The target was the PTS sugar transporter subunit IIB from Aerococcus christensenii.

Target sequence: MIHIILACAAGMSTSMLVTQMQKAAKTQEEEVSIRAISTSEIDHVVATEKVDLILLGPQVKYQEKTIKERVQSQGVPVAVIAMSDYGRMDGKAVLKAALQMIKG

Starting nanobody, numbered sequentially along the chain: QVQLQESGGGLVQAGGSLRLSCAASGITISDNTMAWYRQTPGKQRERIAIIGSRGFTYYVDSVKGRFTISRDDAKNTMYLQMNSLIPEDTAVYYCNLRSFGYPGATDFWGRGTQVTVSS

This is the structural model for those sequences.
Amino acid sequence: MIHIILACAAGMSTSMLVTQMQKAAKTQEEEVSIRAISTSEIDHVVATEKVDLILLGPQVKYQEKTIKERVQSQGVPVAVIAMSDYGRMDGKAVLKAALQMIKG
Amino acid sequence: QVQLQESGGGLVQAGGSLRLSCAASGITISDNTMAWYRQTPGKQRERIAIIGSRGFTYYVDSVKGRFTISRDDAKNTMYLQMNSLIPEDTAVYYCNLRSFGYPGATDFWGRGTQVTVSS
């Protein structure tokens, strides 16, 4: 099972995108776990749980460099969700990009 | 019983290469994060390379470009290719496997293999 975490300061809007990604995953029969957390939880989550990818909401892009340095040093890739995909709540596009980054 | 067994260490001249192997038994590496650490006397053990279960890699600056971590899940083995070795790379090298499960994370360690780089 692939484990994807979305992180943002305002978890409610990220929760809707998570739901759209979960719908896309079910339709494509992908075995993925997708959930949202606050950016303040990232360090604890990556230390205690299996995580294949961290996706940052575009609202926290200003933290990208710092988060990447902390998280990628733990063996977990980090990327920022494209603004257009976030604005449209395009769960299919976000999931596709995420899986391409994980699977190569 | 989980065991990690390092091999491939030894004496090598500066500028040379070595390939370390870490064979796992009692656990499958495919879903787990693995890393190489090294330690010199009087210093803390340092993580120098890490590889995620999906193949993402990270290196500390002192080895980036010279060392390559890899995994072969079919052989249940992780590798460290060490090129352009310098005397400062002399250390005991340890294999680490981090398994995530209840409760939280568990680290498994190998016994270590000595790498000595002569000038």

All structures and outcomes described here were predicted computationally, and none was measured.

The first variant combined p.Arg54Tyr in the binder's CDR2 with p.Ala105Arg in CDR3. Arg54 had hydrogen-bonded to the target's Met1 backbone, formed a salt bridge with Asp52 and touched Ile102, while lying near the like-charged Lys50. Ala105 had grazed target Ala47 and Thr48. Once both mutations were made, the binder was predicted to bind more tightly, and this became the running best. Tyr54 rested against target Ile2, Asp52 and Ile102, Arg105 grazed Ala47, and binder Arg98 gained a hydrogen bond to the target's Gln74 backbone. Added nonpolar contact and reduced repulsion may have helped, although this comparison did not separate the mutations.

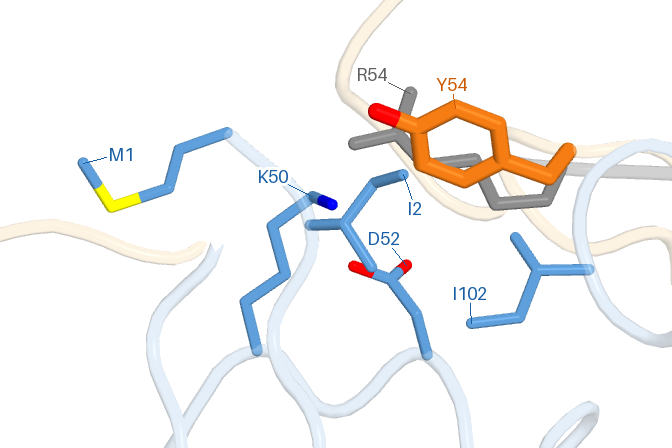
The p.Arg54Tyr site, with the old side chain gray, the new one orange, and target Met1, Ile2, Lys50, Asp52 and Ile102 blue. Here and below, any dashes link polar atoms that lie close in one sampled model; the text follows the consensus of the predictions, so the two can differ.

The next variant paired p.Phe56Leu with p.Arg98Phe. Binder Phe56 had lain against target Gln72, Gly75, Val76 and Pro77, and Arg98 had bonded to the Gln74 backbone. By the model's reckoning, this was a far weaker binder than the running best. It could not be placed reliably on the target. Loss of the ring at position 56, the hydrogen bond or both may have been responsible.

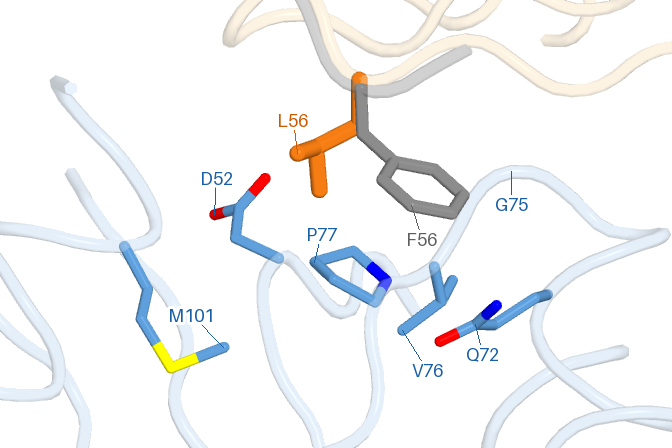
The p.Phe56Leu mutation overlaid on the earlier design's pose, near target Gln72, Gly75, Val76 and Pro77.

The mutation p.Phe100Leu altered a CDR3 residue that had covered target Thr48, Glu49 and Lys50. When it was introduced into the running best, predicted binding declined sharply. Leu100 retained only Lys50. The binder's Asp31 backbone gained a hydrogen bond to that lysine, but binder Ser53 and Arg98 lost theirs to target Lys50 and Gln74, respectively. Leucine was probably too small to span this surface as the ring had.

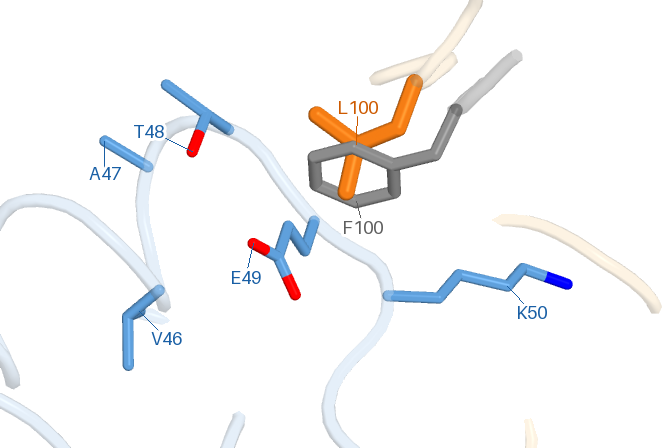
The p.Phe100Leu site beside target Thr48, Glu49 and Lys50.

Also in CDR3, p.Tyr102Phe removed the hydroxyl from a residue with no persistent target contact. For predicted binding, the mutation was beneficial, and it was carried forward. Phe102 made no lasting contact either, so the contacts did not explain the gain.

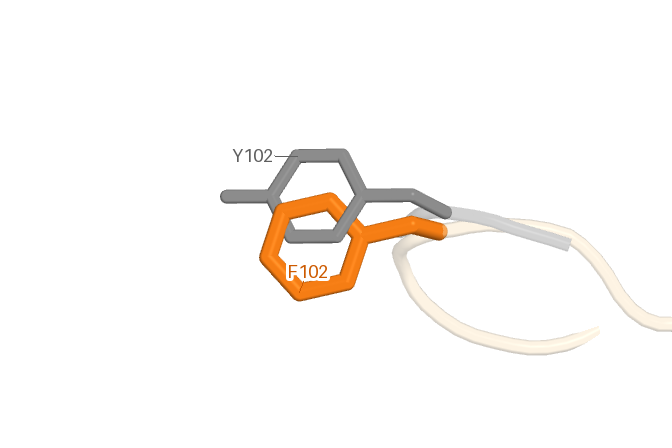
The p.Tyr102Phe site, with no target residue close enough to be drawn.

The mutations p.Tyr54Val and p.Phe56Val replaced neighbouring CDR2 rings. Tyr54 had contacted target Ile2, Asp52 and Ile102, and Phe56 the target patch around Gly75. Against the running best, the pair was predicted to leave a much poorer binder. No dependable binding arrangement emerged. Valine is hydrophobic but short, and plausibly failed to reach the target at one or both sites.

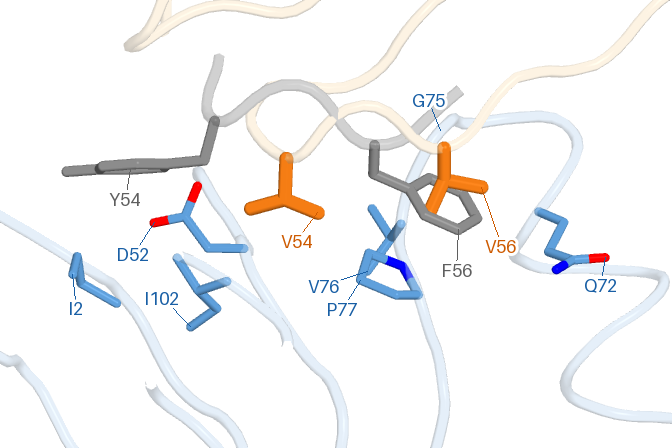
The p.Tyr54Val and p.Phe56Val sites with target Ile2, Asp52, Gln72, Gly75, Val76, Pro77 and Ile102.

With p.Phe100Ser, a small polar residue replaced the binder ring lying across target Thr48, Glu49 and Lys50. For modelled binding, this was very harmful. The binder's position became uncertain. Together with the leucine result, this suggested that position 100 needed a broad contact surface.

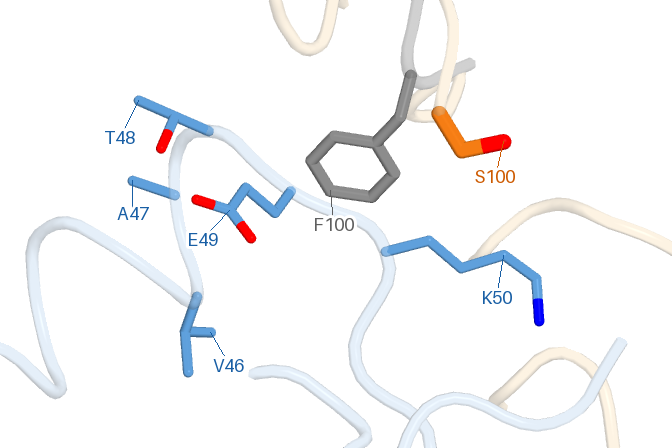
The p.Phe100Ser site with target Val46 through Lys50.

The reversions p.Tyr54Arg and p.Arg105Ala were tested together. Binder Tyr54 had touched target Ile2, Asp52 and Ile102, whereas Arg105 had only brushed Ala47. With both in place, the binder was predicted to hold the target more loosely. Arg54 recovered its bonds to target Met1 and Asp52 but again approached Lys50, and Ala105 grazed target Ala47 and Thr48. Binder Arg98 lost its bond to target Gln74. The restored salt bridge apparently did not offset the other changes.

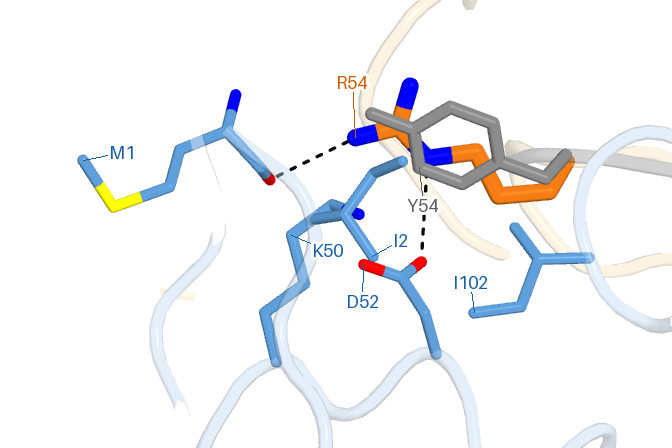
The p.Tyr54Arg site among target Met1, Ile2, Lys50, Asp52 and Ile102.

Next, p.Phe56Leu alone removed the binder ring from target Gln72, Gly75, Val76 and Pro77. The model rated this variant a far weaker binder than the running best. It again lacked a reliable placement, showing that this mutation sufficed without any change to binder Arg98. A flat aromatic face probably suited the backbone around target Gly75 better than a branched chain did.

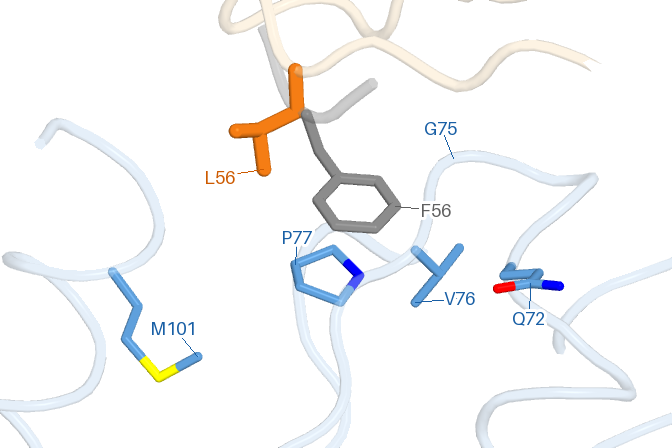
The p.Phe56Leu site facing target Gln72, Gly75, Val76, Pro77 and Met101.

Another variant combined p.Ile50Phe and p.Phe56Thr. Binder Ile50 had rested on target Gln74 and Gly75, adjoining the patch covered by Phe56. When the pair was introduced into the running best, computed binding fell steeply. No trustworthy contacts could be assigned. A ring at position 50 apparently could not substitute for the one at 56, and may itself have caused crowding.

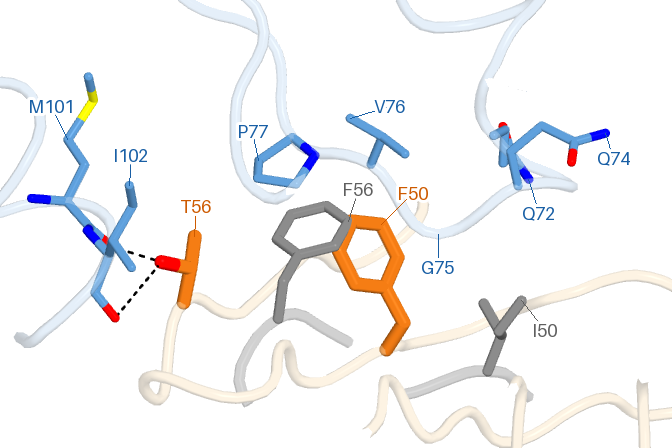
The p.Phe56Thr and p.Ile50Phe sites with target Gln72, Gln74, Gly75, Val76 and Pro77.

The CDR1 mutation p.Asp31Arg accompanied p.Tyr58Thr in CDR2. Asp31 had only skimmed target Lys50, while Tyr58 had leaned on target Gln72 and Ser73. For predicted binding, the combination was strongly detrimental. Arg31 remained marginal, and Thr58 reached only Gln72. Reduced coverage of the target helix, a new positive charge near Lys50 or both could account for the decline.

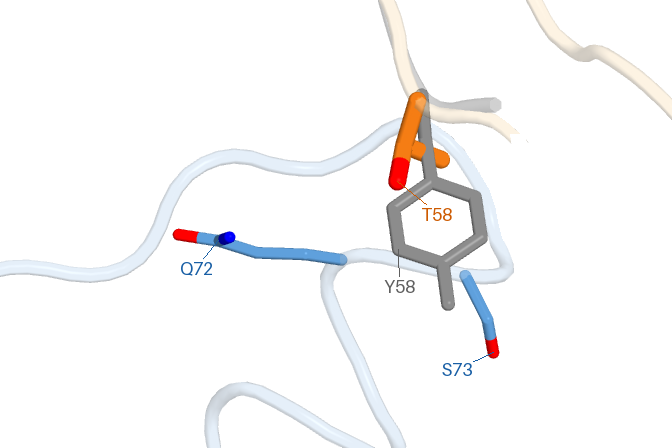
The p.Tyr58Thr site beside target Gln72 and Ser73.

The following variant carried p.Tyr58Met and p.Gly104Asp. Binder Tyr58 had contacted target Gln72 and Ser73, and Gly104 had lightly touched target Thr48. Relative to the running best, the variant was predicted to be a much poorer binder. Met58 kept only Gln72, Asp104 had no stable contact, and binder Arg98 lost its bond to target Gln74. The repeated loss of Ser73 contact hinted that a ring mattered at position 58, although neither variant isolated it.

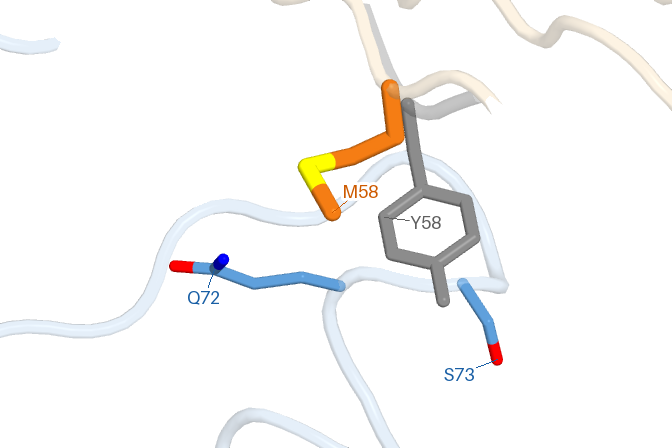
The p.Tyr58Met site with target Gln72 and Ser73.

The mutations p.Gly52Arg and p.Pro103Arg placed arginines in CDR2 and CDR3. Gly52 had just reached target Gly75, and Pro103 had made no sustained contact. For modelled binding, the pair was severely harmful. The complex could not be positioned with confidence. A long side chain at binder position 52 may have obstructed the target, though removing the proline could also have reshaped CDR3.

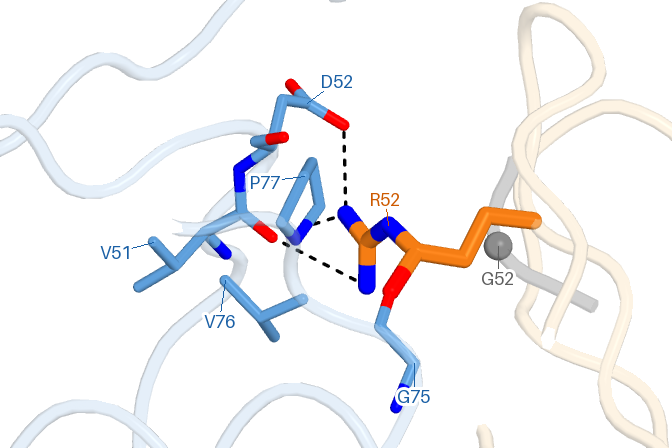
The p.Gly52Arg site near target Val51, Asp52, Gly75, Val76 and Pro77.

Next came p.Ser53Asp with p.Phe100Pro. In the running best, Ser53 hydrogen-bonded to target Lys50 and Asp52, and Phe100 covered target Thr48 through Lys50. Once mutated, the binder was expected to bind far more loosely. Its placement was unresolved. Loss of the ring was a likely cause given the earlier single mutations, and repulsion between binder Asp53 and target Asp52 may have added to it.

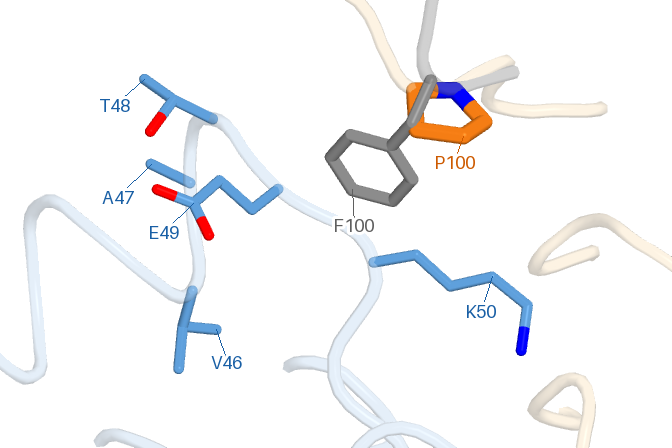
The p.Phe100Pro mutation overlaid on the earlier design's pose, with target Val46 through Lys50.

The mutation p.Tyr54His put a smaller, more polar ring where the binder had met target Ile2, Asp52 and Ile102. By the model's estimate, the variant was a weaker binder than the running best. His54 hydrogen-bonded to Asp52 and retained Ile102 but lost Ile2, and binder Ser53 lost its bond to target Lys50. Reaching both isoleucines seemed more valuable than the new polar bond.

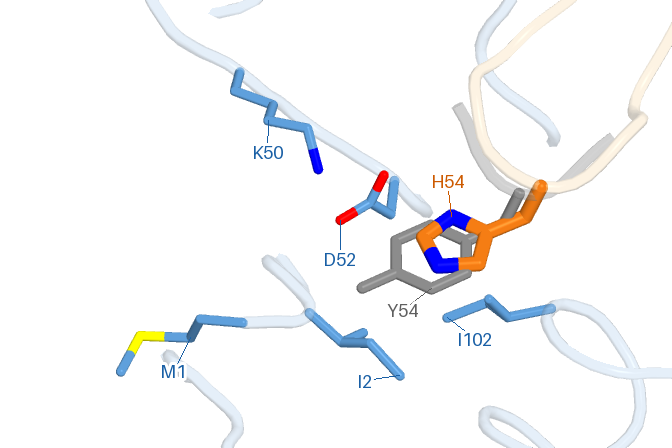
The p.Tyr54His site among target Met1, Ile2, Lys50, Asp52 and Ile102.

The same tyrosine, with its contacts to target Ile2, Asp52 and Ile102, was then reverted by p.Tyr54Arg alone. When this was introduced into the running best, predicted binding declined. Arg54 regained its bonds to target Met1 and Asp52, but lost Ile2 and sat near Lys50. This isolated a benefit of tyrosine, probably from better nonpolar coverage without a repelling charge.

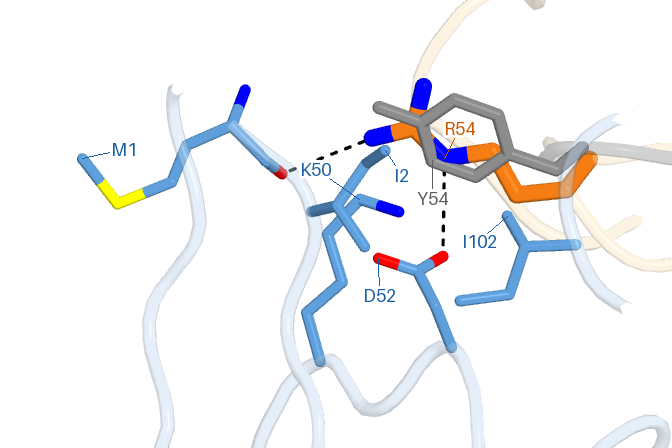
The p.Tyr54Arg site with target Met1, Ile2, Lys50, Asp52 and Ile102.

A further variant paired p.Asp31Glu with p.Phe100Leu. Binder Asp31 had grazed target Lys50, and Phe100 had covered target Thr48 through Lys50. For predicted binding, the pair was strongly detrimental. The Glu31 backbone hydrogen-bonded to target Lys50, while Leu100 touched target Glu49 and Lys50 but missed Thr48, again suggesting that leucine covered too little.

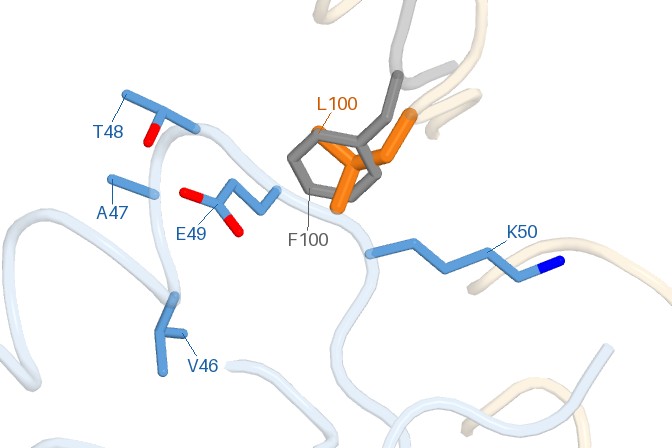
The p.Phe100Leu site with target Val46 through Lys50.

Within CDR2, p.Ser53Arg was combined with p.Tyr58Trp. Ser53 had hydrogen-bonded to target Lys50 and Asp52, and Tyr58 had lain against target Gln72 and Ser73. Against the running best, the pair was predicted to give a better binder, and both mutations were carried forward. Arg53 formed a salt bridge with target Asp52 and a hydrogen bond to the Met1 backbone, despite the nearby Lys50. Trp58 preserved the contacts of tyrosine. The gain may have come from recovering the former bonds of Arg54 while keeping Tyr54, from the larger ring at position 58, or from both.

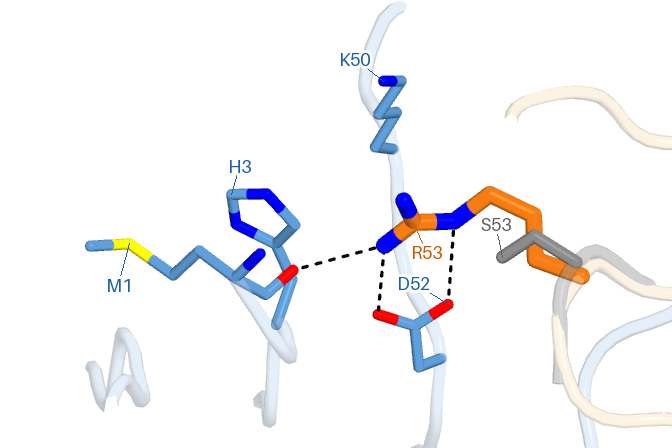
The p.Ser53Arg site near target Met1, His3, Lys50 and Asp52.

That design then received p.Ile50Ser and p.Gly52Thr. Binder Ile50 had rested on target Gln74 and Gly75, and Gly52 had grazed Gly75. For modelled binding, the pair was very harmful. Ser50 only brushed target Gln72 and Gly75, Thr52 skimmed Gly75 and Pro77, and binder Phe56 lost contact with Gly75 and Val76. Less bulk at position 50, more at 52 or both may have unseated that ring.

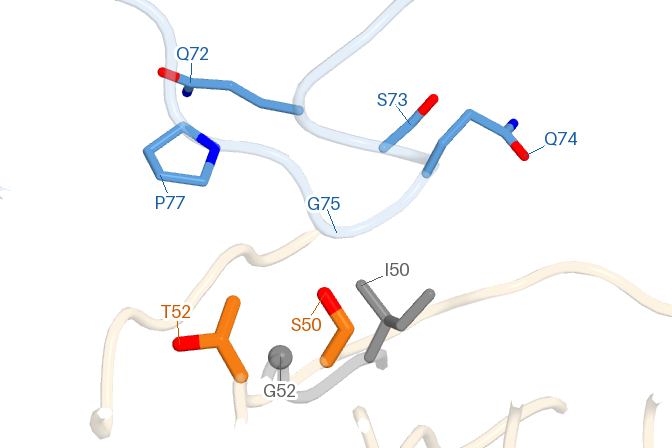
The p.Ile50Ser and p.Gly52Thr sites with target Gln72, Ser73, Gln74, Gly75 and Pro77.

The overall best design carried p.Ser53Arg, p.Arg54Tyr, p.Tyr58Trp, p.Tyr102Phe and p.Ala105Arg. It was predicted to bind far better than the starting nanobody, with a confidently modelled interface.

Final sequence: QVQLQESGGGLVQAGGSLRLSCAASGITISDNTMAWYRQTPGKQRERIAIIGRYGFTWYVDSVKGRFTISRDDAKNTMYLQMNSLIPEDTAVYYCNLRSFGFPGRTDFWGRGTQVTVSS

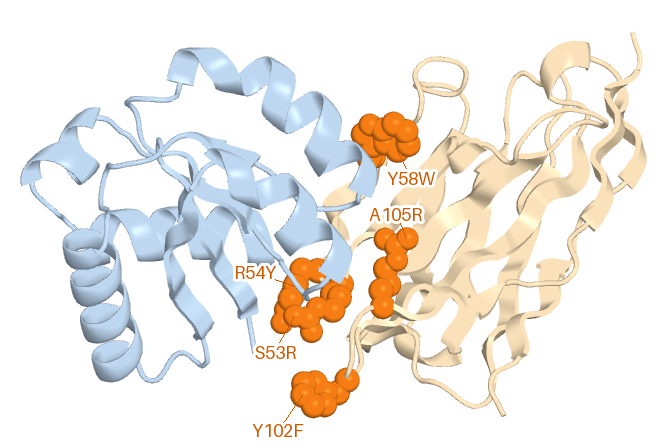
The final complex, with the target pale blue, the binder pale orange and side chains differing from the start as orange spheres.

The predictions favored aromatic binder residues across the interface: Phe56 against target Gln72 and Gly75 through Pro77, Phe100 across target Thr48 through Lys50, and Tyr54 against target Ile2 and Ile102. Arg53, facing target Asp52, and Trp58, on target Gln72 and Ser73, were favored as a pair. Binder Ile50 supplied nonpolar contact, while Arg47 and Arg98 hydrogen-bonded to target Ser73 and Gln74, respectively. The predictions disfavored smaller, nonaromatic side chains at binder positions 56 and 100, and arginine or histidine at 54. On the weaker evidence of combined mutations, they also argued against removing the ring at 58, replacing Ile50 or enlarging Gly52.